# A nanobody against a DUF2594 domain protein

A lysine on the helical surface of the DUF2594 domain-containing protein from Enterobacterales offers a binder two things: a hydrocarbon stem to lean on and a charged tip that donates hydrogen bonds. All structures and binding effects here are computed, not measured, and may be mistaken.

Target sequence: MNHVEFPTEKKPESLAREVTCLKMMITCILQSMSQVDAGKAILNMERYLSSLENTADSEVFISTLKQIKAGYLQ

Starting nanobody: QVQLQESGGGLVQAGGSLRLSCATSTHIFSIYAMAWFRQAPGKEREFVAVLLPKFNVTDYANSVKNRFTISRDNAKNTVYLQMNSLKPEDTAVYYCAANTDPLALITDERKYNWGQGTQVTVSS

Numbering is sequential along each chain, not by antibody convention. Substitutions are always in the nanobody, each made on the current lead.

1. The first candidate is L105->F in CDR3. The starting design has no reliable pose, so the leucine's partners are unknown. The model suggests that the substitution leaves affinity far higher, and it becomes the current lead. F105 lies against target E46, L49, I62, L65 and K66, where a broad ring probably fills a largely hydrophobic patch better than leucine.

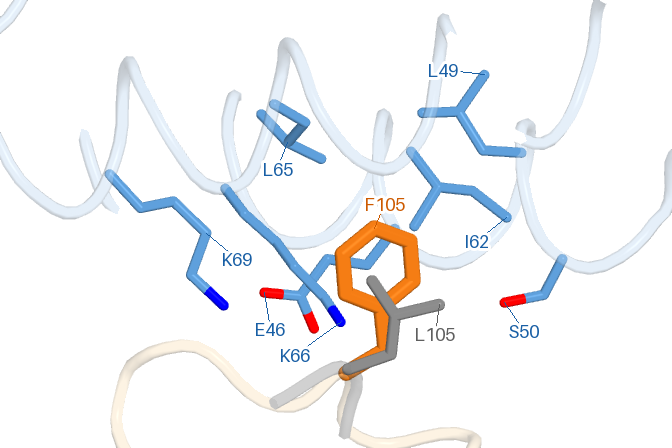
L105->F, with the old side chain gray, the new one orange, and target residues including L49, I62 and L65 blue. Each close-up shows one of several predicted models, with close polar atoms joined by dashes; the description keeps to bonds found in a majority of the models.

2. F55->V replaces a CDR2 ring resting on target G39, I42 and Y72. Affinity is estimated to be far lower than the current lead's. No dependable pose emerges; valine may be too short to cover the surface that the target's glycine leaves open.

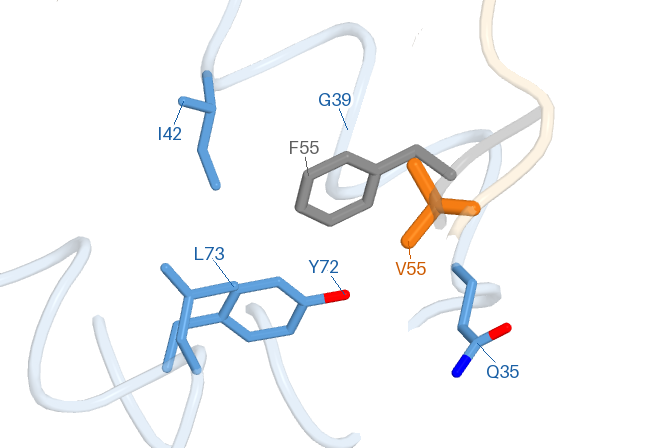
F55->V beside target G39, I42 and Y72.

3. In K54->R/P102->L/F105->T, the old lysine grazes target Q35, the proline touches target L73 and makes a backbone hydrogen bond with K69, and the phenylalanine occupies the hydrophobic patch. With these applied, binding should weaken sharply. The complex becomes uncertain. Losing the ring is a plausible cause, though the three effects cannot be separated.

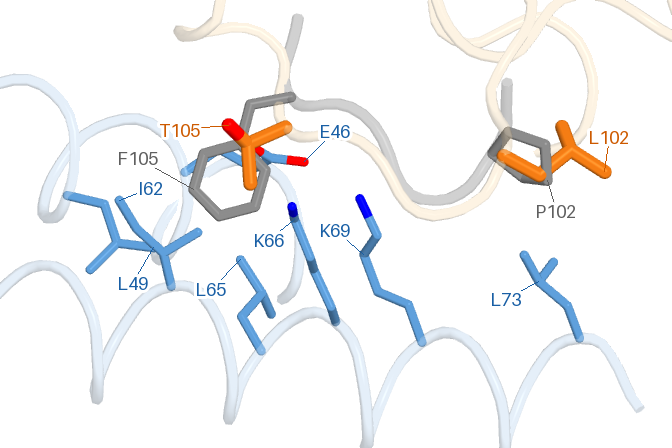
F105->T and P102->L with target L49, I62, K69 and L73.

4. Y32->L/L52->Y/A104->W alters all three loops. Binder Y32 hydrogen-bonds to target E46 and K69, binder L52 skims target G39 and L43, and binder A104 has a backbone hydrogen bond with target K69. Binding is likely to be much poorer. The nanobody cannot be placed reliably, perhaps because hydrogen bonds are lost or the added rings crowd the interface.

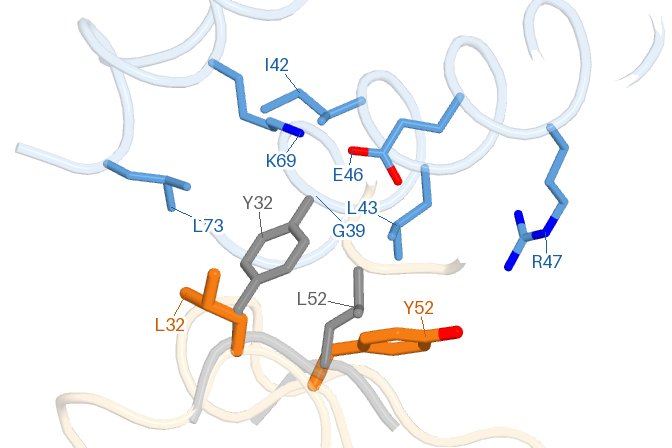
Y32->L and L52->Y near target G39, L43, E46 and K69.

5. P102->F changes the proline that meets target L73 and K69. The computed result is much tighter binding, and this candidate takes over as the current lead. F102 keeps both contacts, while binder L52 settles against target L43. A larger nonpolar surface may help, but such similar contacts hardly explain so large a gain.

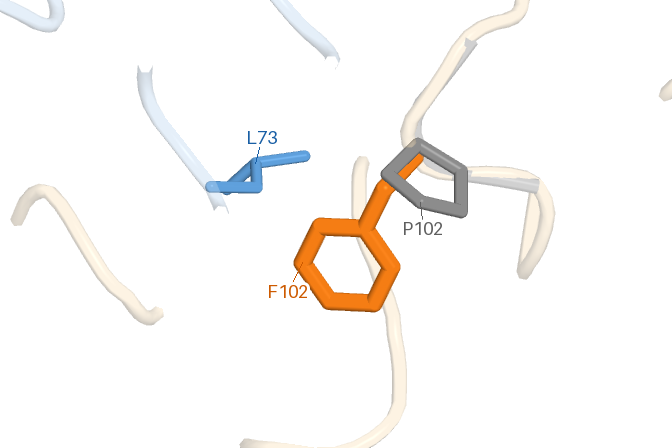
P102->F next to target L73.

6. L103->T/F105->S/I106->V changes the leucine on target K69 and A70, the ring in the hydrophobic patch, and the isoleucine contacting target L43, E46 and R47. According to the structural model, binding decreases greatly. T103 shifts to target K66, S105 only brushes target E46 and K69, and V106 no longer reaches target R47. Binder T107 also loses its hydrogen bond to target S50. The smaller side chains probably bury too little nonpolar surface.

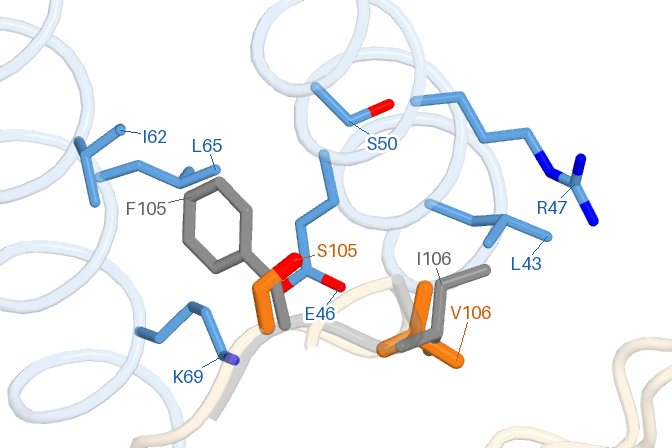
F105->S and I106->V with target L43, E46, R47 and L65.

7. N56->G removes a CDR2 side chain in only glancing contact with target V36. The model suggests that this leaves affinity far lower. There is no trustworthy pose, and so faint a contact does not explain the loss; glycine may loosen the loop.

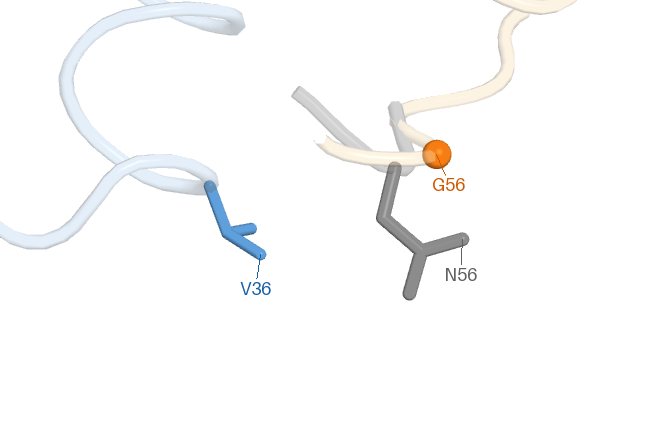
N56->G, overlaid on the earlier design's pose, near target V36.

8. D59->N/F102->L/T107->S involves an aspartate that touches target L43 and forms a salt bridge with R47, the ring on target L73, and a threonine hydrogen-bonded to target S50. Estimated affinity falls far below the current lead's. The binding mode is unresolved. Neutralizing the charge and trimming two side chains could each contribute.

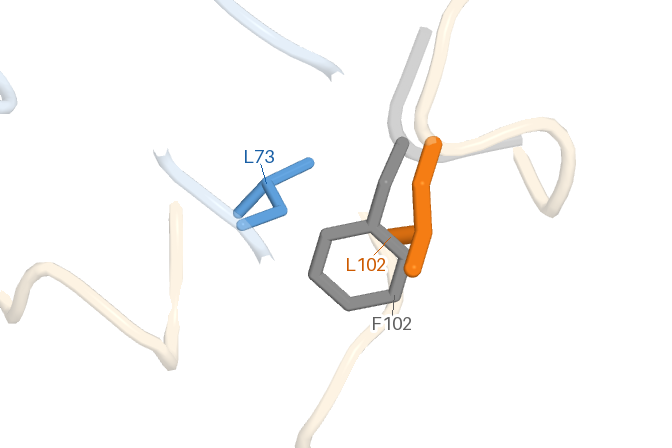
F102->L beside target L73.

9. F55->H exchanges the ring lying across target Q35, G39, I42 and Y72. Contact with the target should weaken markedly, and no convincing pose is found. Histidine is smaller and more polar, so, taken with the valine result, this position seems to need both size and hydrophobicity.

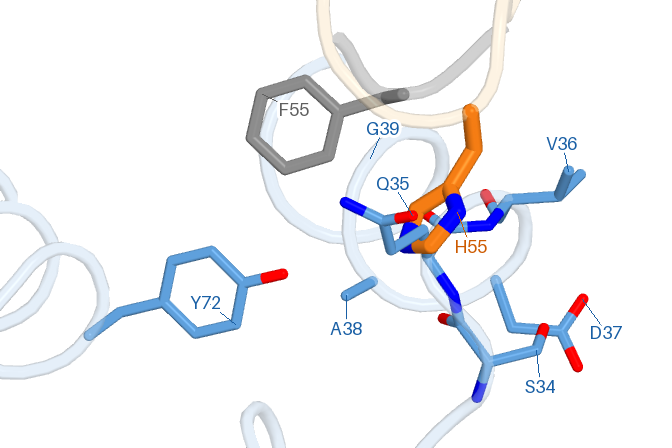
F55->H, overlaid on the earlier design's pose, with target Q35, G39 and Y72.

10. L103->W enlarges the residue resting on target K69 and A70. If it is made, binding is likely to be far poorer. The model settles on no clear arrangement, possibly because an indole is too bulky to sit this close to the helix.

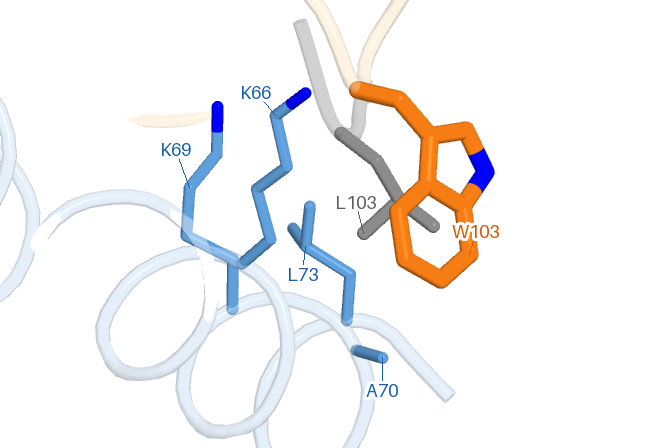
L103->W among target K66, K69, A70 and L73.

11. L52->I/F55->A/V57->T changes three CDR2 residues: the leucine on target L43, the ring over target G39, and the valine against target V36, G39 and K40. The calculation gives much weaker binding, without a credible pose. Removing the ring fits the earlier losses at position 55, though the other substitutions may add to the damage.

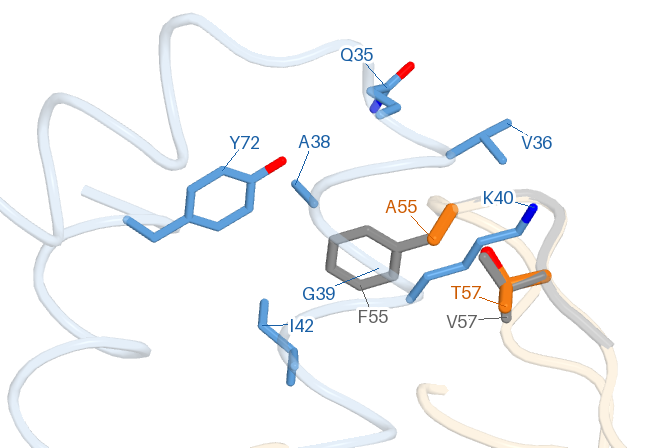
V57->T and F55->A, overlaid on the earlier design's pose, with target V36, G39, K40 and Y72.

12. F105->V alters only the residue spanning target E46, L49, I62, L65 and K66. According to the model, it decreases binding substantially. Valine keeps the first three partners but misses L65 and K66. Binder I106 also leaves target L43, and binder T107 loses its hydrogen bond to target S50, suggesting that the ring both fills the patch and seats the adjoining loop.

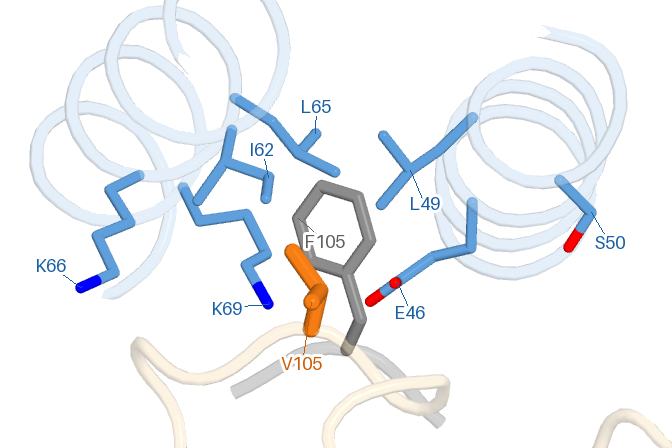
F105->V with target L49, I62, L65 and K66.

13. Y32->W/A104->Q/I106->V replaces the tyrosine hydrogen-bonded to target E46 and K69, the alanine with a backbone bond to target K69, and the isoleucine on target L43 and R47. The model suggests higher affinity, and all three pass into the current lead. W32 now meets target I42, Q104 adds a hydrogen bond to target K66, and V106 retains target L43 and its backbone bond with E46. Binder F102 gains target I42 and Y72, and binder T107 gains target R47, while binder L52 and F55 release target L43 and I42 respectively. This repacking may underlie the gain, but no single substitution can be credited.

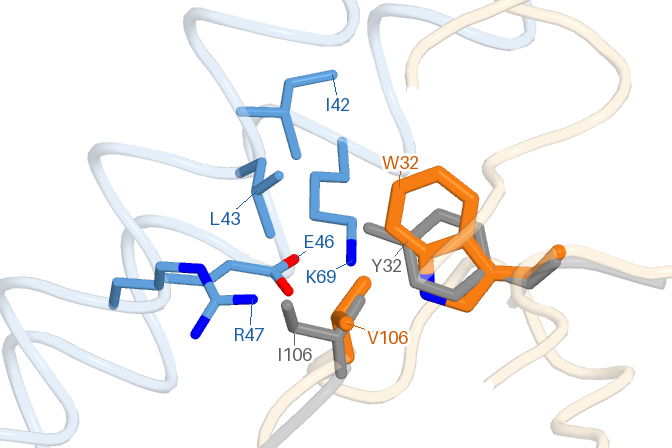
I106->V and Y32->W with target I42, L43, E46 and R47.

14. Q104->D changes the glutamine hydrogen-bonded to target K66. Affinity is estimated to be close to that of the current lead, which stays in place. D104 loses that bond but keeps the backbone bond with target K69. Either the side-chain bond matters little, or a negative charge near two lysines compensates.

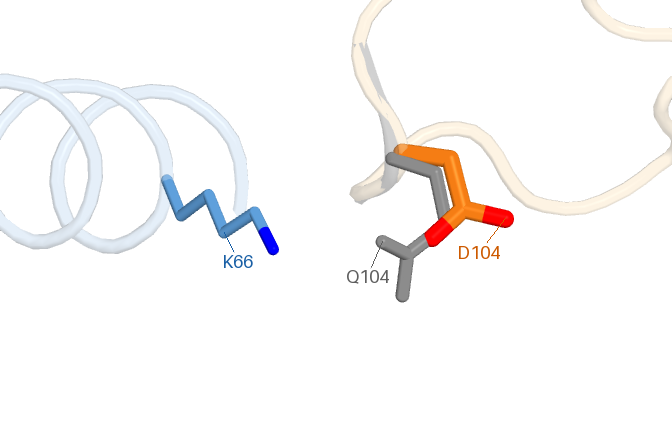
Q104->D beside target K66.

15. In W32->Y/N56->G/L103->F, the tryptophan touches target I42, the asparagine grazes target V36, and the leucine lies on target K69 and A70. With these applied, binding should weaken considerably. The pose becomes indeterminate. Glycine 56 was already unfavorable alone, so the other two need not be responsible.

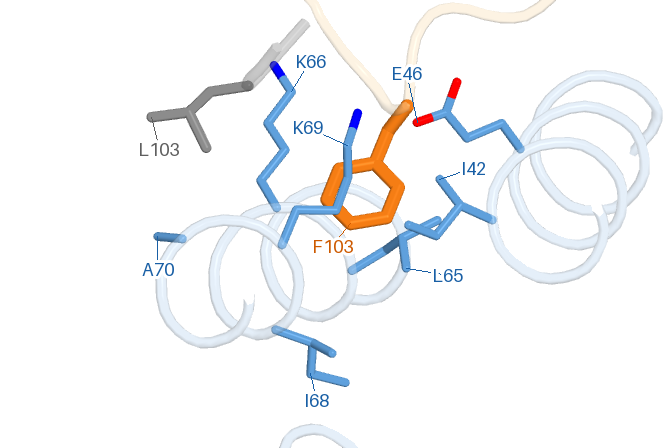
L103->F, overlaid on the earlier design's pose, near target K66, K69 and A70.

16. D59->I replaces the aspartate that rests on target L43 and pairs with R47. Binding is likely to be much poorer, and no reliable complex is obtained. Isoleucine could in principle still pack against leucine, which points to the missing salt bridge as the cause.

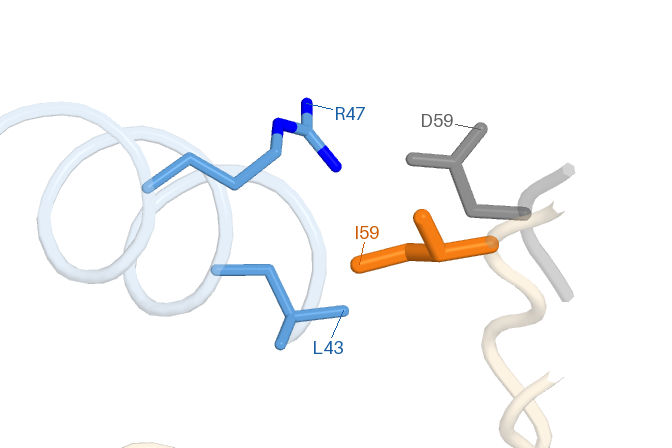
D59->I with target L43 and R47.

17. N56->G/L103->F/Q104->D changes the asparagine near target V36, the leucine on target K69 and A70, and the glutamine bonded to target K66 and K69. Computed binding is far weaker. G56 still grazes target V36, F103 moves onto target A70 and L73, and D104 makes neither hydrogen bond. Binder W32, F47 and K54 lose their respective contacts with target I42, R47 and Q35, although binder K54 and F55 pick up target L73 and I42. Since aspartate alone was tolerated, the glycine, the larger ring or both probably disturb the fit.

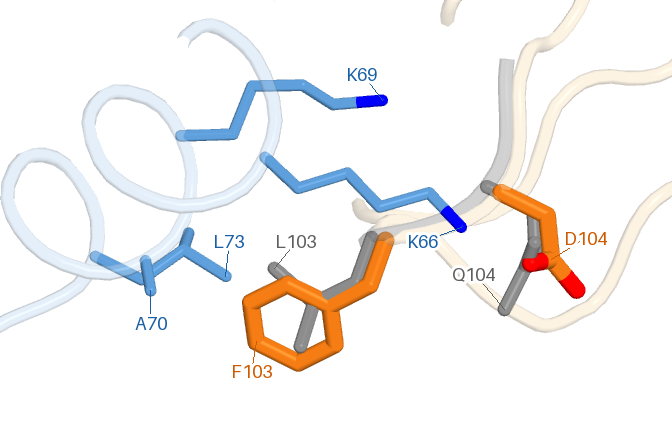
L103->F and Q104->D with target K66, K69, A70 and L73.

The best design is candidate 13, which carries Y32->W/P102->F/A104->Q/L105->F/I106->V and is predicted to bind far better than the start.

Final nanobody: QVQLQESGGGLVQAGGSLRLSCATSTHIFSIWAMAWFRQAPGKEREFVAVLLPKFNVTDYANSVKNRFTISRDNAKNTVYLQMNSLKPEDTAVYYCAANTDFLQFVTDERKYNWGQGTQVTVSS

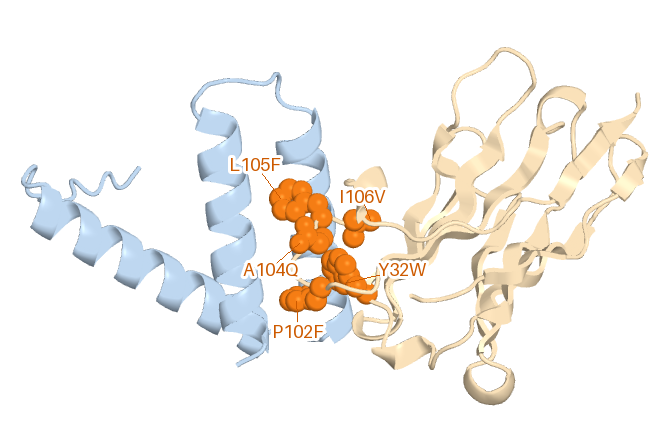
The final complex, with the target pale blue, the nanobody pale orange, and side chains that differ from the start as orange spheres.

The predictions favor a binder that lays three phenylalanines on the target's helices: F105 in the patch around L49, I62 and L65, F102 against I42, Y72 and L73, and F55 over G39. Around these they favor an acidic residue at binder position 59 to pair with target R47, and a medium-sized aliphatic residue at 103. Backbone hydrogen bonds tie binder positions 102 and 104 to target K69, and 106 to target E46. Binder W32, V57 and T107 extend the modelled interface, though their individual worth is untested, and position 104 accepts glutamine or aspartate. The predictions argue against smaller or more polar residues at binder positions 55 and 105, tryptophan and possibly phenylalanine at 103, glycine at 56, and removing the charge at 59.